Client: What surface does this minibinder cover on its target, an ASCH domain-containing protein from Actinomycetota?

The target sequence: MRPTKPDKSLDTSAAPAGQVVFRAVDHVVIRKLEHLTGSAGAPSVGFAVETRDRPGPAHKGGAFEGDVVHIQLHGGLIVARAKVRIGYVMEYSNIQEVRARTRGSALHGVADFWKGRPRYGYAALAALTEETWVQPPYWGGPRTYGYEWVLLDDVKKRATWLDKREPPRGDTADLPTRFRRWLTATTAKA

The starting binder: MDEKMEKVFEYAVAIEPSALEIYFQWKSGELNNRESLEALKELLEEVGNEPARGLVEIIEEMLQ

Modelled complex:
Amino acid sequence: MRPTKPDKSLDTSAAPAGQVVFRAVDHVVIRKLEHLTGSAGAPSVGFAVETRDRPGPAHKGGAFEGDVVHIQLHGGLIVARAKVRIGYVMEYSNIQEVRARTRGSALHGVADFWKGRPRYGYAALAALTEETWVQPPYWGGPRTYGYEWVLLDDVKKRATWLDKREPPRGDTADLPTRFRRWLTATTAKA
Amino acid sequence: MDEKMEKVFEYAVAIEPSALEIYFQWKSGELNNRESLEALKELLEEVGNEPARGLVEIIEEMLQ
């Protein structure tokens, strides 16, 4: 694995004369509710992670210090926000190599988060800081099946994903029926 | 039971995002299963729309 420092000029933003300002790209990280950790006061997401059997969008695009990360639940709800403290990309030959990079975070201990990932391949990771709940939560853009990390790298995509404030009306109407079906199926298993 | 609790929270948060606060109280152990279900019921009864009422019925069954 090789740590990436794609743009060192961001680290010198304290210099008053510099006009080398890298504009942060927003990121959306999709997470199951059951994989979120934290407390009522603050989330403890810890890391953004992408793993794929070929280089994915986050592996290719990277995450840089100061980039804003929005945490979206599978149901489409944006619930938390953070900033990238430091980004990494790596090739891996064992998923445990990727998991080990999250050591010290709550995510490291969420065993189910690490299941079903490609045994070897390409990863992107971002250590997160300044984590906060979004209050009130709001509906984000439509989920794209198969993506866990989306880069909002143009104005139209960003607007589509982050500016939608209304819940989709039809999305909740059948939730009780779906839950009863799940309960029936789960109870029937011996 | 924990699997059922995770699932009811998933649906409750989708209907009413403020349920997320109760979820983290449950995960931390501040609320037990019964306390959490009662809090969700109270919240969803205040929301009062059709999906919330449907979920309340299921929560009532879970409380029995």
């Amino acid at each position: 694995m090789r740590p990436t420092k794609p743009d060192k000029s961001l680290d010198t933003s304290a210099a008053p004369a510099g006009q080398v300002v890298f504009r942060a790209v927003d990121h959306v990280v999709i997470r199951k509710l059951e994989h979120l950790t934290g407390s009522a006061g603050a989330p403890s997401v810890g890391f953004a992670v992408e793993t794929r059997d070929r280089p994915g969008p986050a592996h290719k695009g990277g995450a840089f210090e100061g980039d804003v990360v929005h945490i979206q639940l599978h149901g489409g709800l944006i619930v938390a926000r953070a900033k990238v403290r430091i980004g990494y990309v790596m090739e891996y030959s064992n998923i445990q190599e990727v998991r080990a990079r999250t050591r010290g975070s709550a995510l490291h201990g969420v065993a189910d988060f690490w299941k079903g990932r490609p045994r070897y391949g390409y990863a992107a990771l971002a250590a997160l800081t300044e984590e906060t709940w979004v209050q009130p939560p709001y509906w984000g853009g439509p989920r794209t099946y198969g993506y866990e990390w989306v880069l909002l790298d143009d104005v139209k995509k960003r607007a589509t994903w982050l500016d939608k404030r209304e819940p989709p009306r039809g999305d909740t109407a059948d939730l009780p029926t779906r839950f009863r079906r799940w309960l029936t199926a789960t109870t029937a298993k011996a | 039971m924990d699997e059922k609790m995770e699932k009811v929270f998933e649906y409750a948060v989708a209907i009413e995002p403020s349920a997320l606060e109760i979820y983290f109280q449950w995960k931390s152990g501040e609320l037990n299963n019964r306390e959490s279900l009662e809090a969700l019921k109270e919240l969803l009864e205040e929301v009062g729309n059709e999906p919330a009422r449907g979920l309340v019925e299921i929560i009532e069954e879970m409380l029995q």

Consultant: A largely hydrophobic one, running from target Leu33 and Trp133 to a helix bearing Leu175, Phe179 and Trp182. All structures and binding outcomes here are computed predictions, not measurements.

Client: Would the binder edits Val13→Asp and Tyr23→Val mature affinity?

Consultant: No, predicted affinity erodes sharply against the parent, meaning the best design so far. Binder Tyr23 lies against target Leu33 and hydrogen-bonds to its backbone, while Val13 grazes target Leu33, Leu73 and Leu77. The variant cannot be placed reliably. Either losing the ring or putting charge beside leucines could be responsible.

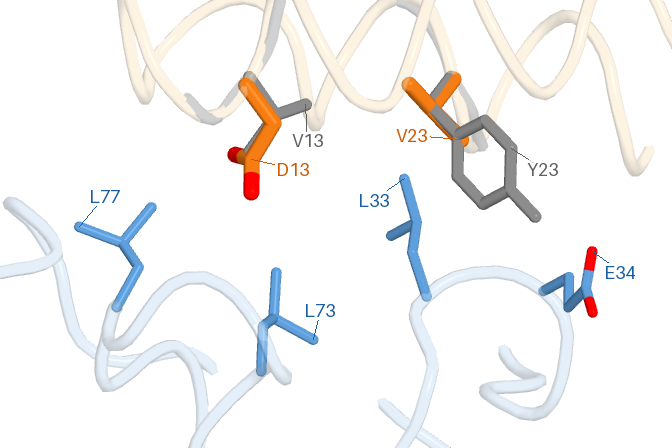
Val13→Asp and Tyr23→Val overlaid on the parent's pose near target Leu33, Leu73 and Leu77, with old side chains gray, new ones orange and target residues blue. These views use one predicted model apiece and draw its polar contacts as dashes; some don't hold up in repeat predictions, and the text doesn't count them.

Client: Does Gly54→Val weaken the interaction?

Consultant: Yes, the modelled interaction weakens. Binder Gly54 just reaches target Pro176, and with valine the docking becomes uncertain. There may be too little room for a branched side chain.

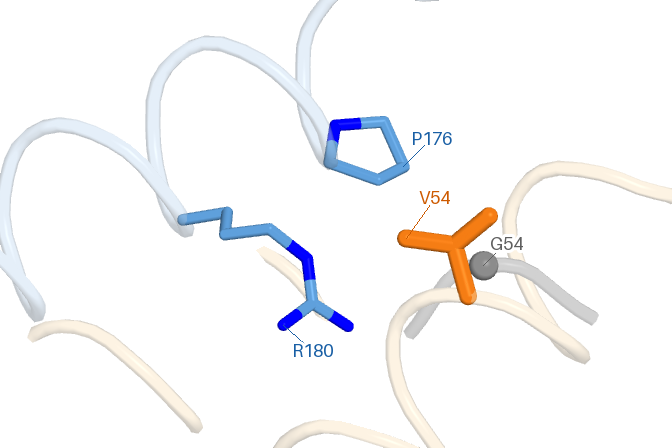
Gly54→Val beside target Pro176 and Arg180.

Client: How do Ile15→Ser and Gly54→Ile affect the thermodynamic favourability of binding?

Consultant: It is predicted to drop steeply. Binder Ile15 rests on target Leu175 in the parent, and the variant has no dependable pose. Serine offers less hydrophobic surface, while isoleucine at 54 may crowd target Pro176.

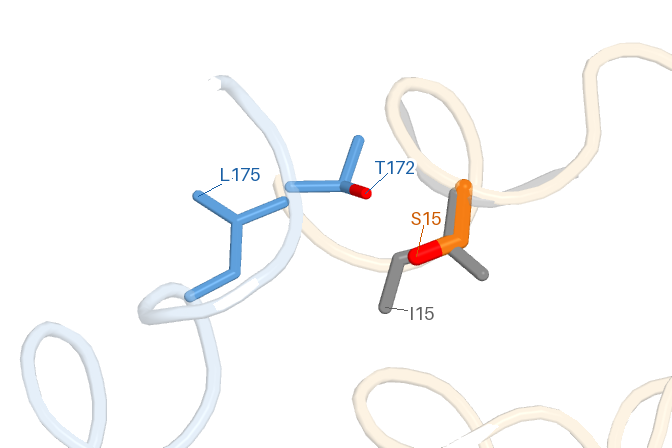
Ile15→Ser overlaid on the parent's pose near target Thr172 and Leu175.

Client: Do Lys4→Trp and Ile58→His raise, lower or preserve binding?

Consultant: They greatly lower predicted binding. Binder Lys4 lies along target Trp182 and Leu183, and Ile58 against target Pro176, Phe179 and Arg180. No convincing complex emerges afterwards. Histidine may be too polar for its site, or tryptophan too bulky.

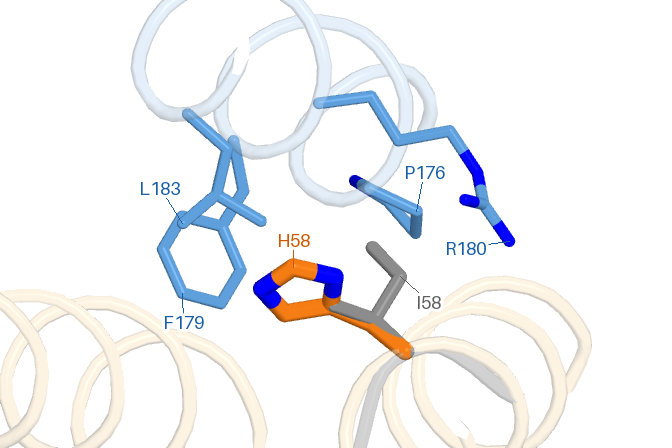
Ile58→His overlaid on the parent's pose among target Pro176, Phe179, Arg180 and Leu183.

Client: Does Val8→Ala favour binding or disfavour it?

Consultant: It favours predicted binding, and this variant becomes the parent. Both side chains touch target Phe179, so the contacts alone don't explain the gain. Perhaps alanine lets the ring settle more comfortably, or steadies the binder's helix.

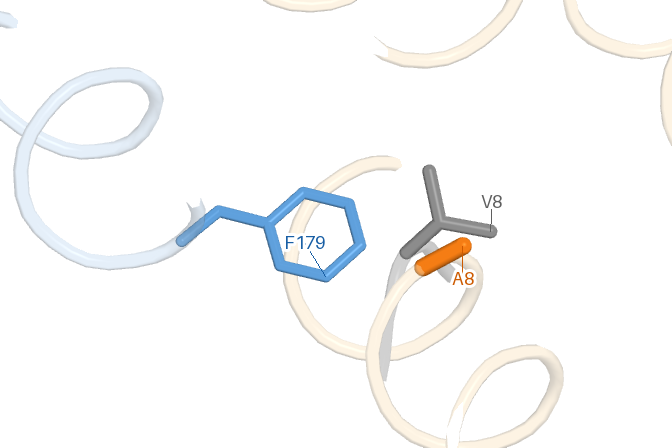
Val8→Ala beside target Phe179.

Client: Do Glu10→Trp and Tyr11→Leu leave binding intact?

Consultant: No, computed binding is badly impaired. Binder Tyr11 spans target Leu175, Arg178 and Phe179, while Glu10 skims target Leu33. The variant's placement is unresolved. Leucine may cover less than the ring does, or tryptophan may not fit.

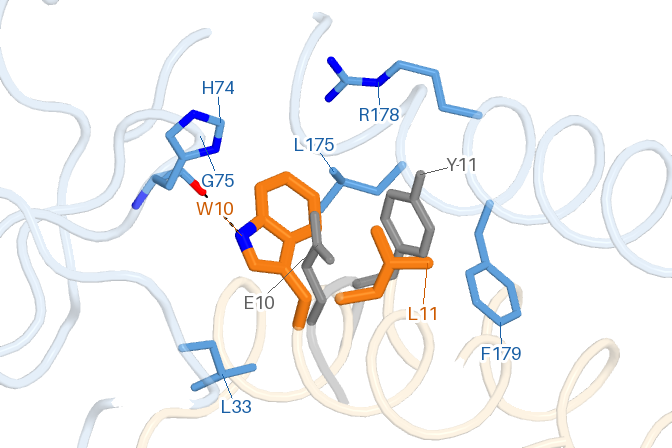
Glu10→Trp and Tyr11→Leu with target Leu33, Gly75, Leu175, Arg178 and Phe179.

Client: Would Lys4→Ile with Glu61→Asp count as affinity maturation?

Consultant: No, predicted affinity stays about flat, so the parent stays. Binder Ile4 meets target Trp182 and Leu183 as lysine does, and Asp61 keeps the salt bridge to target Arg180. Each replacement apparently supplies similar chemistry: hydrocarbon at one site, negative charge at the other.

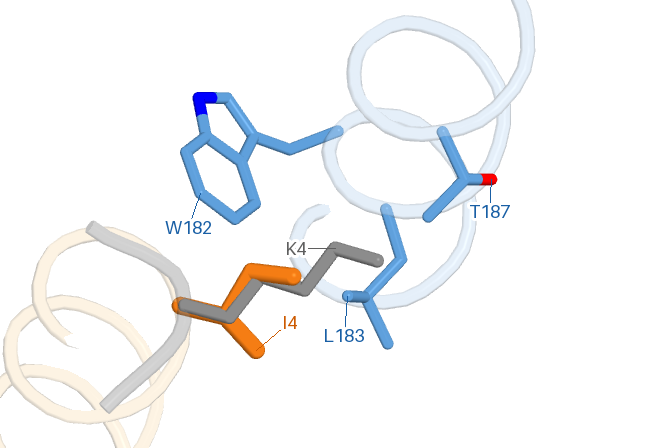
Lys4→Ile near target Trp182, Leu183 and Thr187.

Client: Do Ile15→Arg and Glu57→Leu weaken the interaction?

Consultant: Yes, severely, in the prediction. Binder Arg15 only brushes target Thr172 and Leu175, where isoleucine sits against Leu175. Position 57 loses its faint touch on target Arg180, and binder Leu55 leaves target Phe179. Reduced hydrophobic packing is a plausible cause.

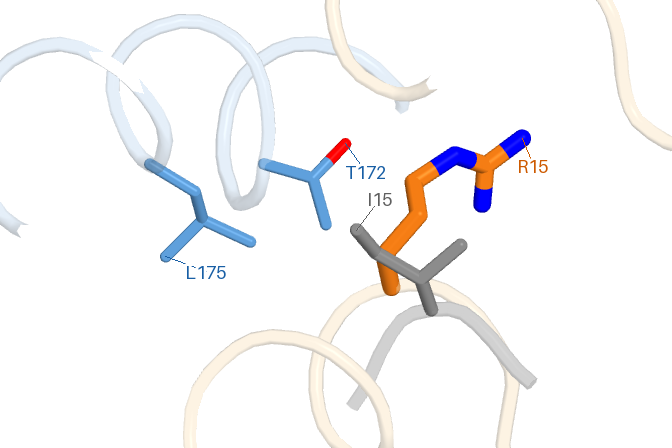
Ile15→Arg near target Thr172 and Leu175.

Client: What happens to the favourability of binding with Glu3→Gln and Pro17→Thr?

Consultant: The computed favourability goes far down. Binder Gln3 still meets target Trp182. Thr17 keeps proline's contact with target Pro137 and adds a hydrogen bond to the backbone of target Val134, but loses Leu77. Binder Leu55 also moves from target Phe179 to Pro176. The new bond seemingly cannot offset the altered packing.

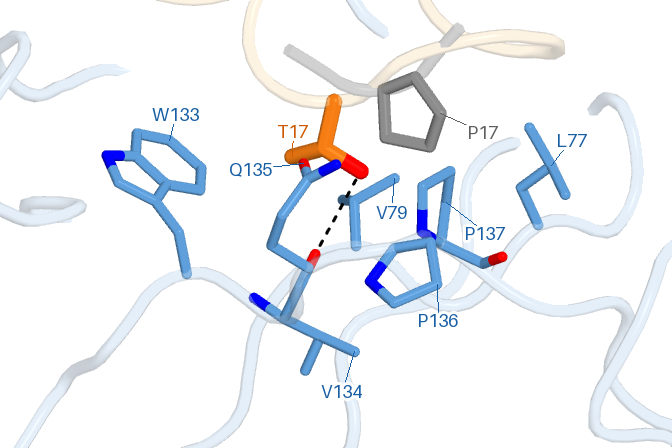
Pro17→Thr among target Leu77, Trp133, Val134 and Pro137.

Client: Is binding raised, lowered or preserved by Tyr11→Phe and Phe24→Arg?

Consultant: Predicted binding is raised, and both edits enter the parent. Binder Phe11 keeps target Leu175 and Phe179, leaves Arg178, and reaches Leu77 and Trp139. Arg24 trades packing on target residues 36 to 39 and Trp133 for a hydrogen bond to the Gly38 backbone.

Binder Glu10 now lies against target Leu33 and Leu73 and hydrogen-bonds to the Gly75 backbone. Meanwhile binder Pro17 loses target Leu77 and Pro137, and binder Leu20 loses target Val79. Shedding the hydroxyl may suit the ring to a nonpolar pocket, but neither edit can be credited alone.

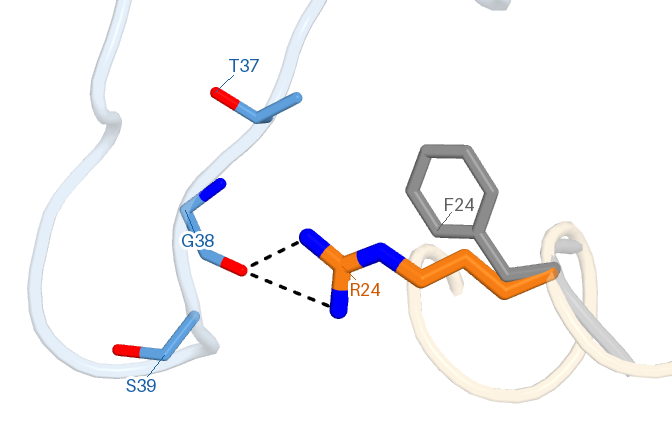
Phe24→Arg near target Thr37, Gly38 and Ser39, with the old binder overlaid on the new pose.

Client: Do Glu3→Ser and Glu57→Tyr favour or disfavour binding?

Consultant: They are expected to disfavour it strongly. In this parent, Glu3 leans on target Trp182 and Glu57 forms a salt bridge with target Arg180. The variant finds no trustworthy pose, perhaps because serine is short and tyrosine cannot replace the charge.

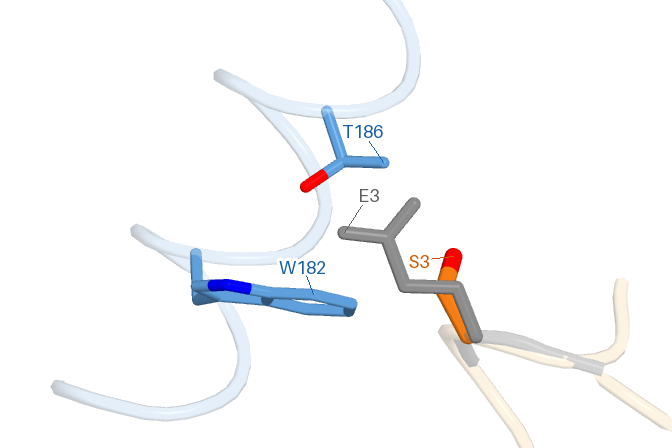
Glu3→Ser overlaid on the parent's pose near target Trp182 and Thr186.

Client: Does binding stay intact with Glu10→Lys and Leu55→Ala?

Consultant: No, modelled binding suffers heavily. Binder Glu10 engages target Leu33, Leu73 and Gly75, and Leu55 meets target Phe179; the variant's docking is uncertain. Lysine cannot accept a hydrogen bond as glutamate can, and alanine has less reach than leucine. Either could matter.

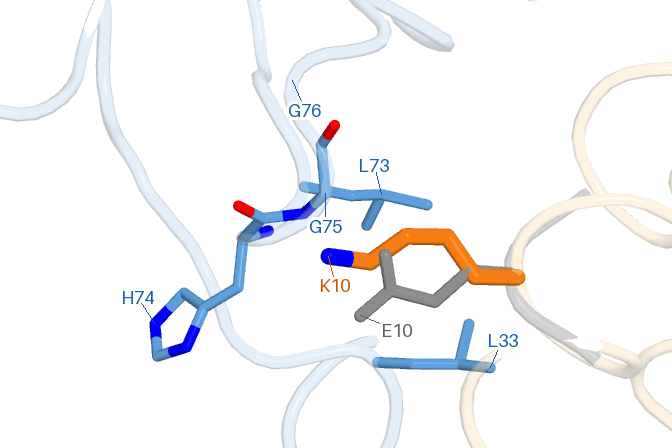
Glu10→Lys overlaid on the parent's pose near target Leu33, Leu73 and Gly75.

Client: Would Lys7→Glu and Ser18→Gly be affinity-maturing?

Consultant: Yes, predicted affinity matures, and both carry forward into the parent. The pose shifts: binder position 7 moves from target Phe179 and Trp182 to Leu175, which binder Ile58 also gains. Binder Glu3 and Lys4 release target Trp182, and Lys4 leaves Leu183 too. Position 18 hardly meets target Ala40 either way. The gain may reflect the new seating, with each edit's share unknown.

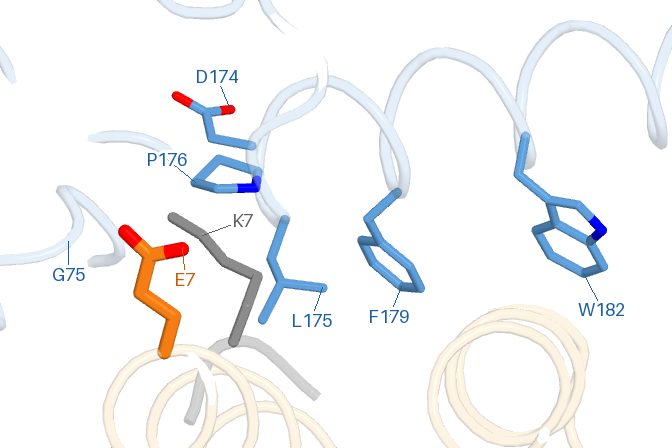
Lys7→Glu with target Leu175, Phe179 and Trp182.

Client: Is the interaction weakened by Leu20→Lys?

Consultant: Yes, it is predicted to be far weaker. Binder Leu20 nestles against target Thr37, Gly38 and Trp133, whereas the lysine variant cannot be placed with confidence. Burying a charge there is probably costly.

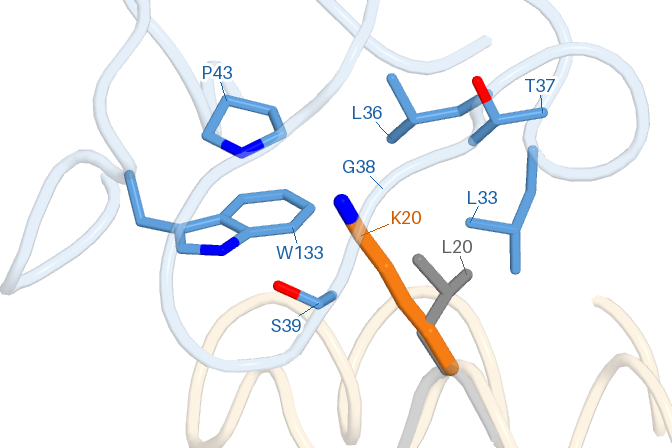
Leu20→Lys overlaid on the parent's pose among target Thr37, Gly38 and Trp133.

Client: How does thermodynamic favourability respond to Ile15→Val and Leu20→Glu?

Consultant: It falls a long way, as modelled. The parent's Ile15 now contacts target Phe179, with Leu20 against target Trp133, and the variant has no reliable arrangement. The result fits position 20 disliking either charge, though trimming Ile15 may contribute.

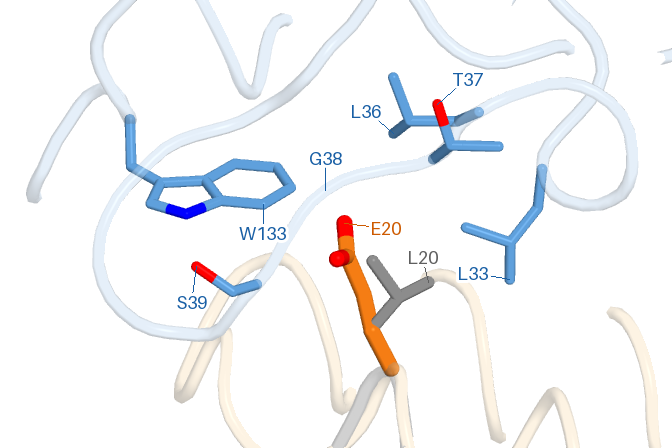
Leu20→Glu overlaid on the parent's pose among target Thr37, Gly38 and Trp133.

Client: Do Lys27→Ile and Pro51→Lys raise, lower or preserve binding?

Consultant: They lower computed binding sharply. Binder position 27 loses its salt bridge to target Glu34. The pose shifts, position 51 goes from grazing target Phe179 and Leu183 to lying on Leu175, and binder Ile58 loses that leucine. Both the missing charge pair and the repositioning could hurt.

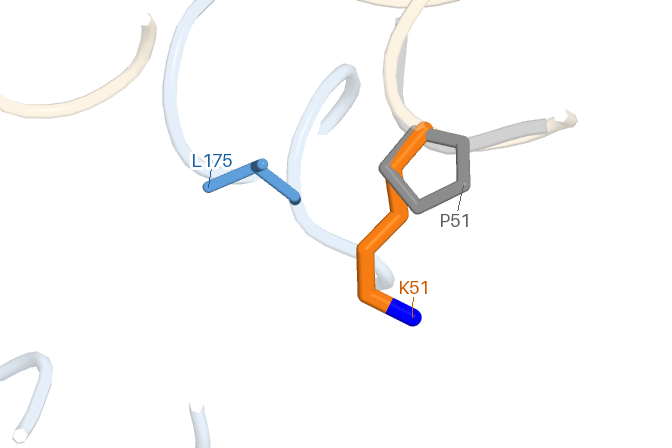
Pro51→Lys beside target Leu175, with the old binder overlaid on the new pose.

Client: Is binding favoured or disfavoured by Phe11→Leu with Leu55→Tyr?

Consultant: Neither, it seems: predicted binding is about level, and the parent stays. Binder Leu11 keeps target Phe179 but gives up Leu77, Trp139, Leu175 and Pro176. Tyr55 meets target Phe179 as leucine does, while a shift takes binder Ile58 off target Leu175. The contacts don't explain why these losses cost so little.

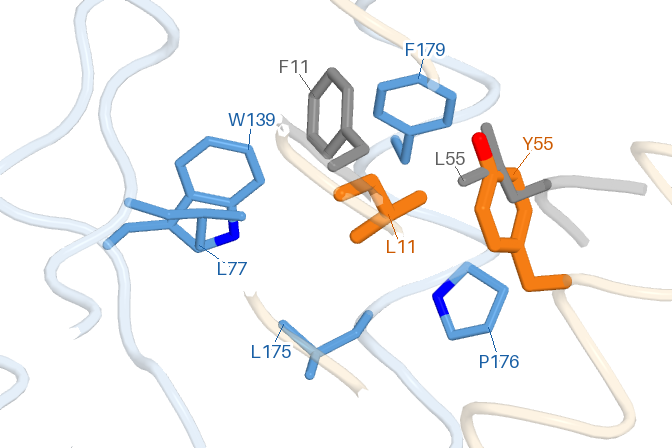
Phe11→Leu and Leu55→Tyr among target Leu77, Trp139, Leu175, Pro176 and Phe179.

Client: Does Glu10→Arg leave binding intact?

Consultant: No, it impairs predicted binding. Arginine loses glutamate's hydrogen bond to target Gly75 and merely skims Leu33, Leu73 and His74. The pose shifts, returning binder Glu3 and Lys4 to target Trp182, while binder Pro17 leaves target Ala40 and binder Ile58 leaves target Leu175. Glutamate may help hold the parent's orientation.

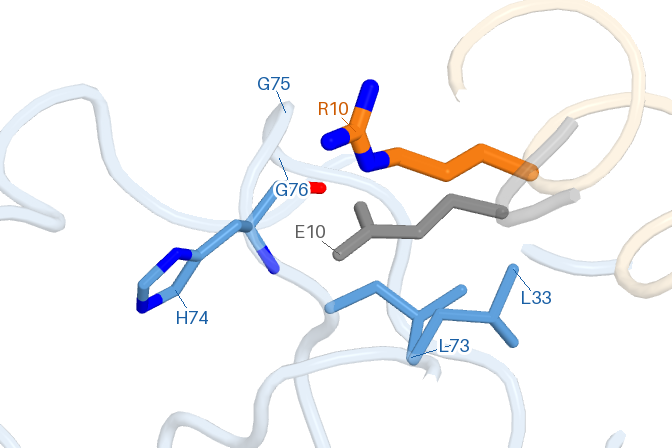
Glu10→Arg near target Leu33, Leu73, His74 and Gly75.

Client: Which design comes out best overall?

Consultant: The one carrying Lys7→Glu, Val8→Ala, Tyr11→Phe, Ser18→Gly and Phe24→Arg. Its predicted binding is far better than the starting binder's, and its interface is modelled with confidence.

Its sequence: MDEKMEEAFEFAVAIEPGALEIYRQWKSGELNNRESLEALKELLEEVGNEPARGLVEIIEEMLQ

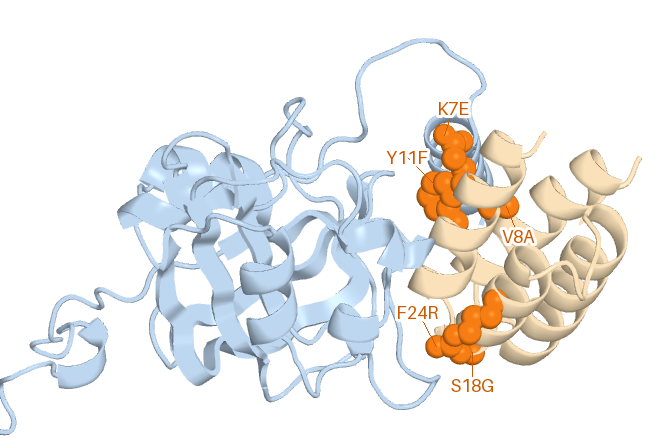
The whole final complex, with the target pale blue, the binder pale orange and side chains that differ from the start as orange spheres.

Client: So what does this target want from a binder?

Consultant: The predictions favour hydrophobic cover around target Leu175 and Phe179, supplied by binder Phe11, Ile15, Leu55 and Ile58, although Leu11 paired with Tyr55 does about as well. They also favour leucine at binder position 20 against target Trp133, with nonpolar Val13 and Pro17 nearby and Tyr23 on target Leu33. Small residues are preferred at binder positions 8 and 54.

Around that packing, the favoured design uses Glu10 and Arg24 to hydrogen-bond to the target backbone at Gly75 and Gly38, and Lys27 to pair with target Glu34. Binder Phe11 with Arg24, and Glu7 with Gly18, have support only as pairs.

The clearest things to avoid, from single edits, are lysine at binder position 20, arginine at 10 and valine at 54. Paired edits also caution, less directly, against polar or charged replacements at 13, 15 and 58.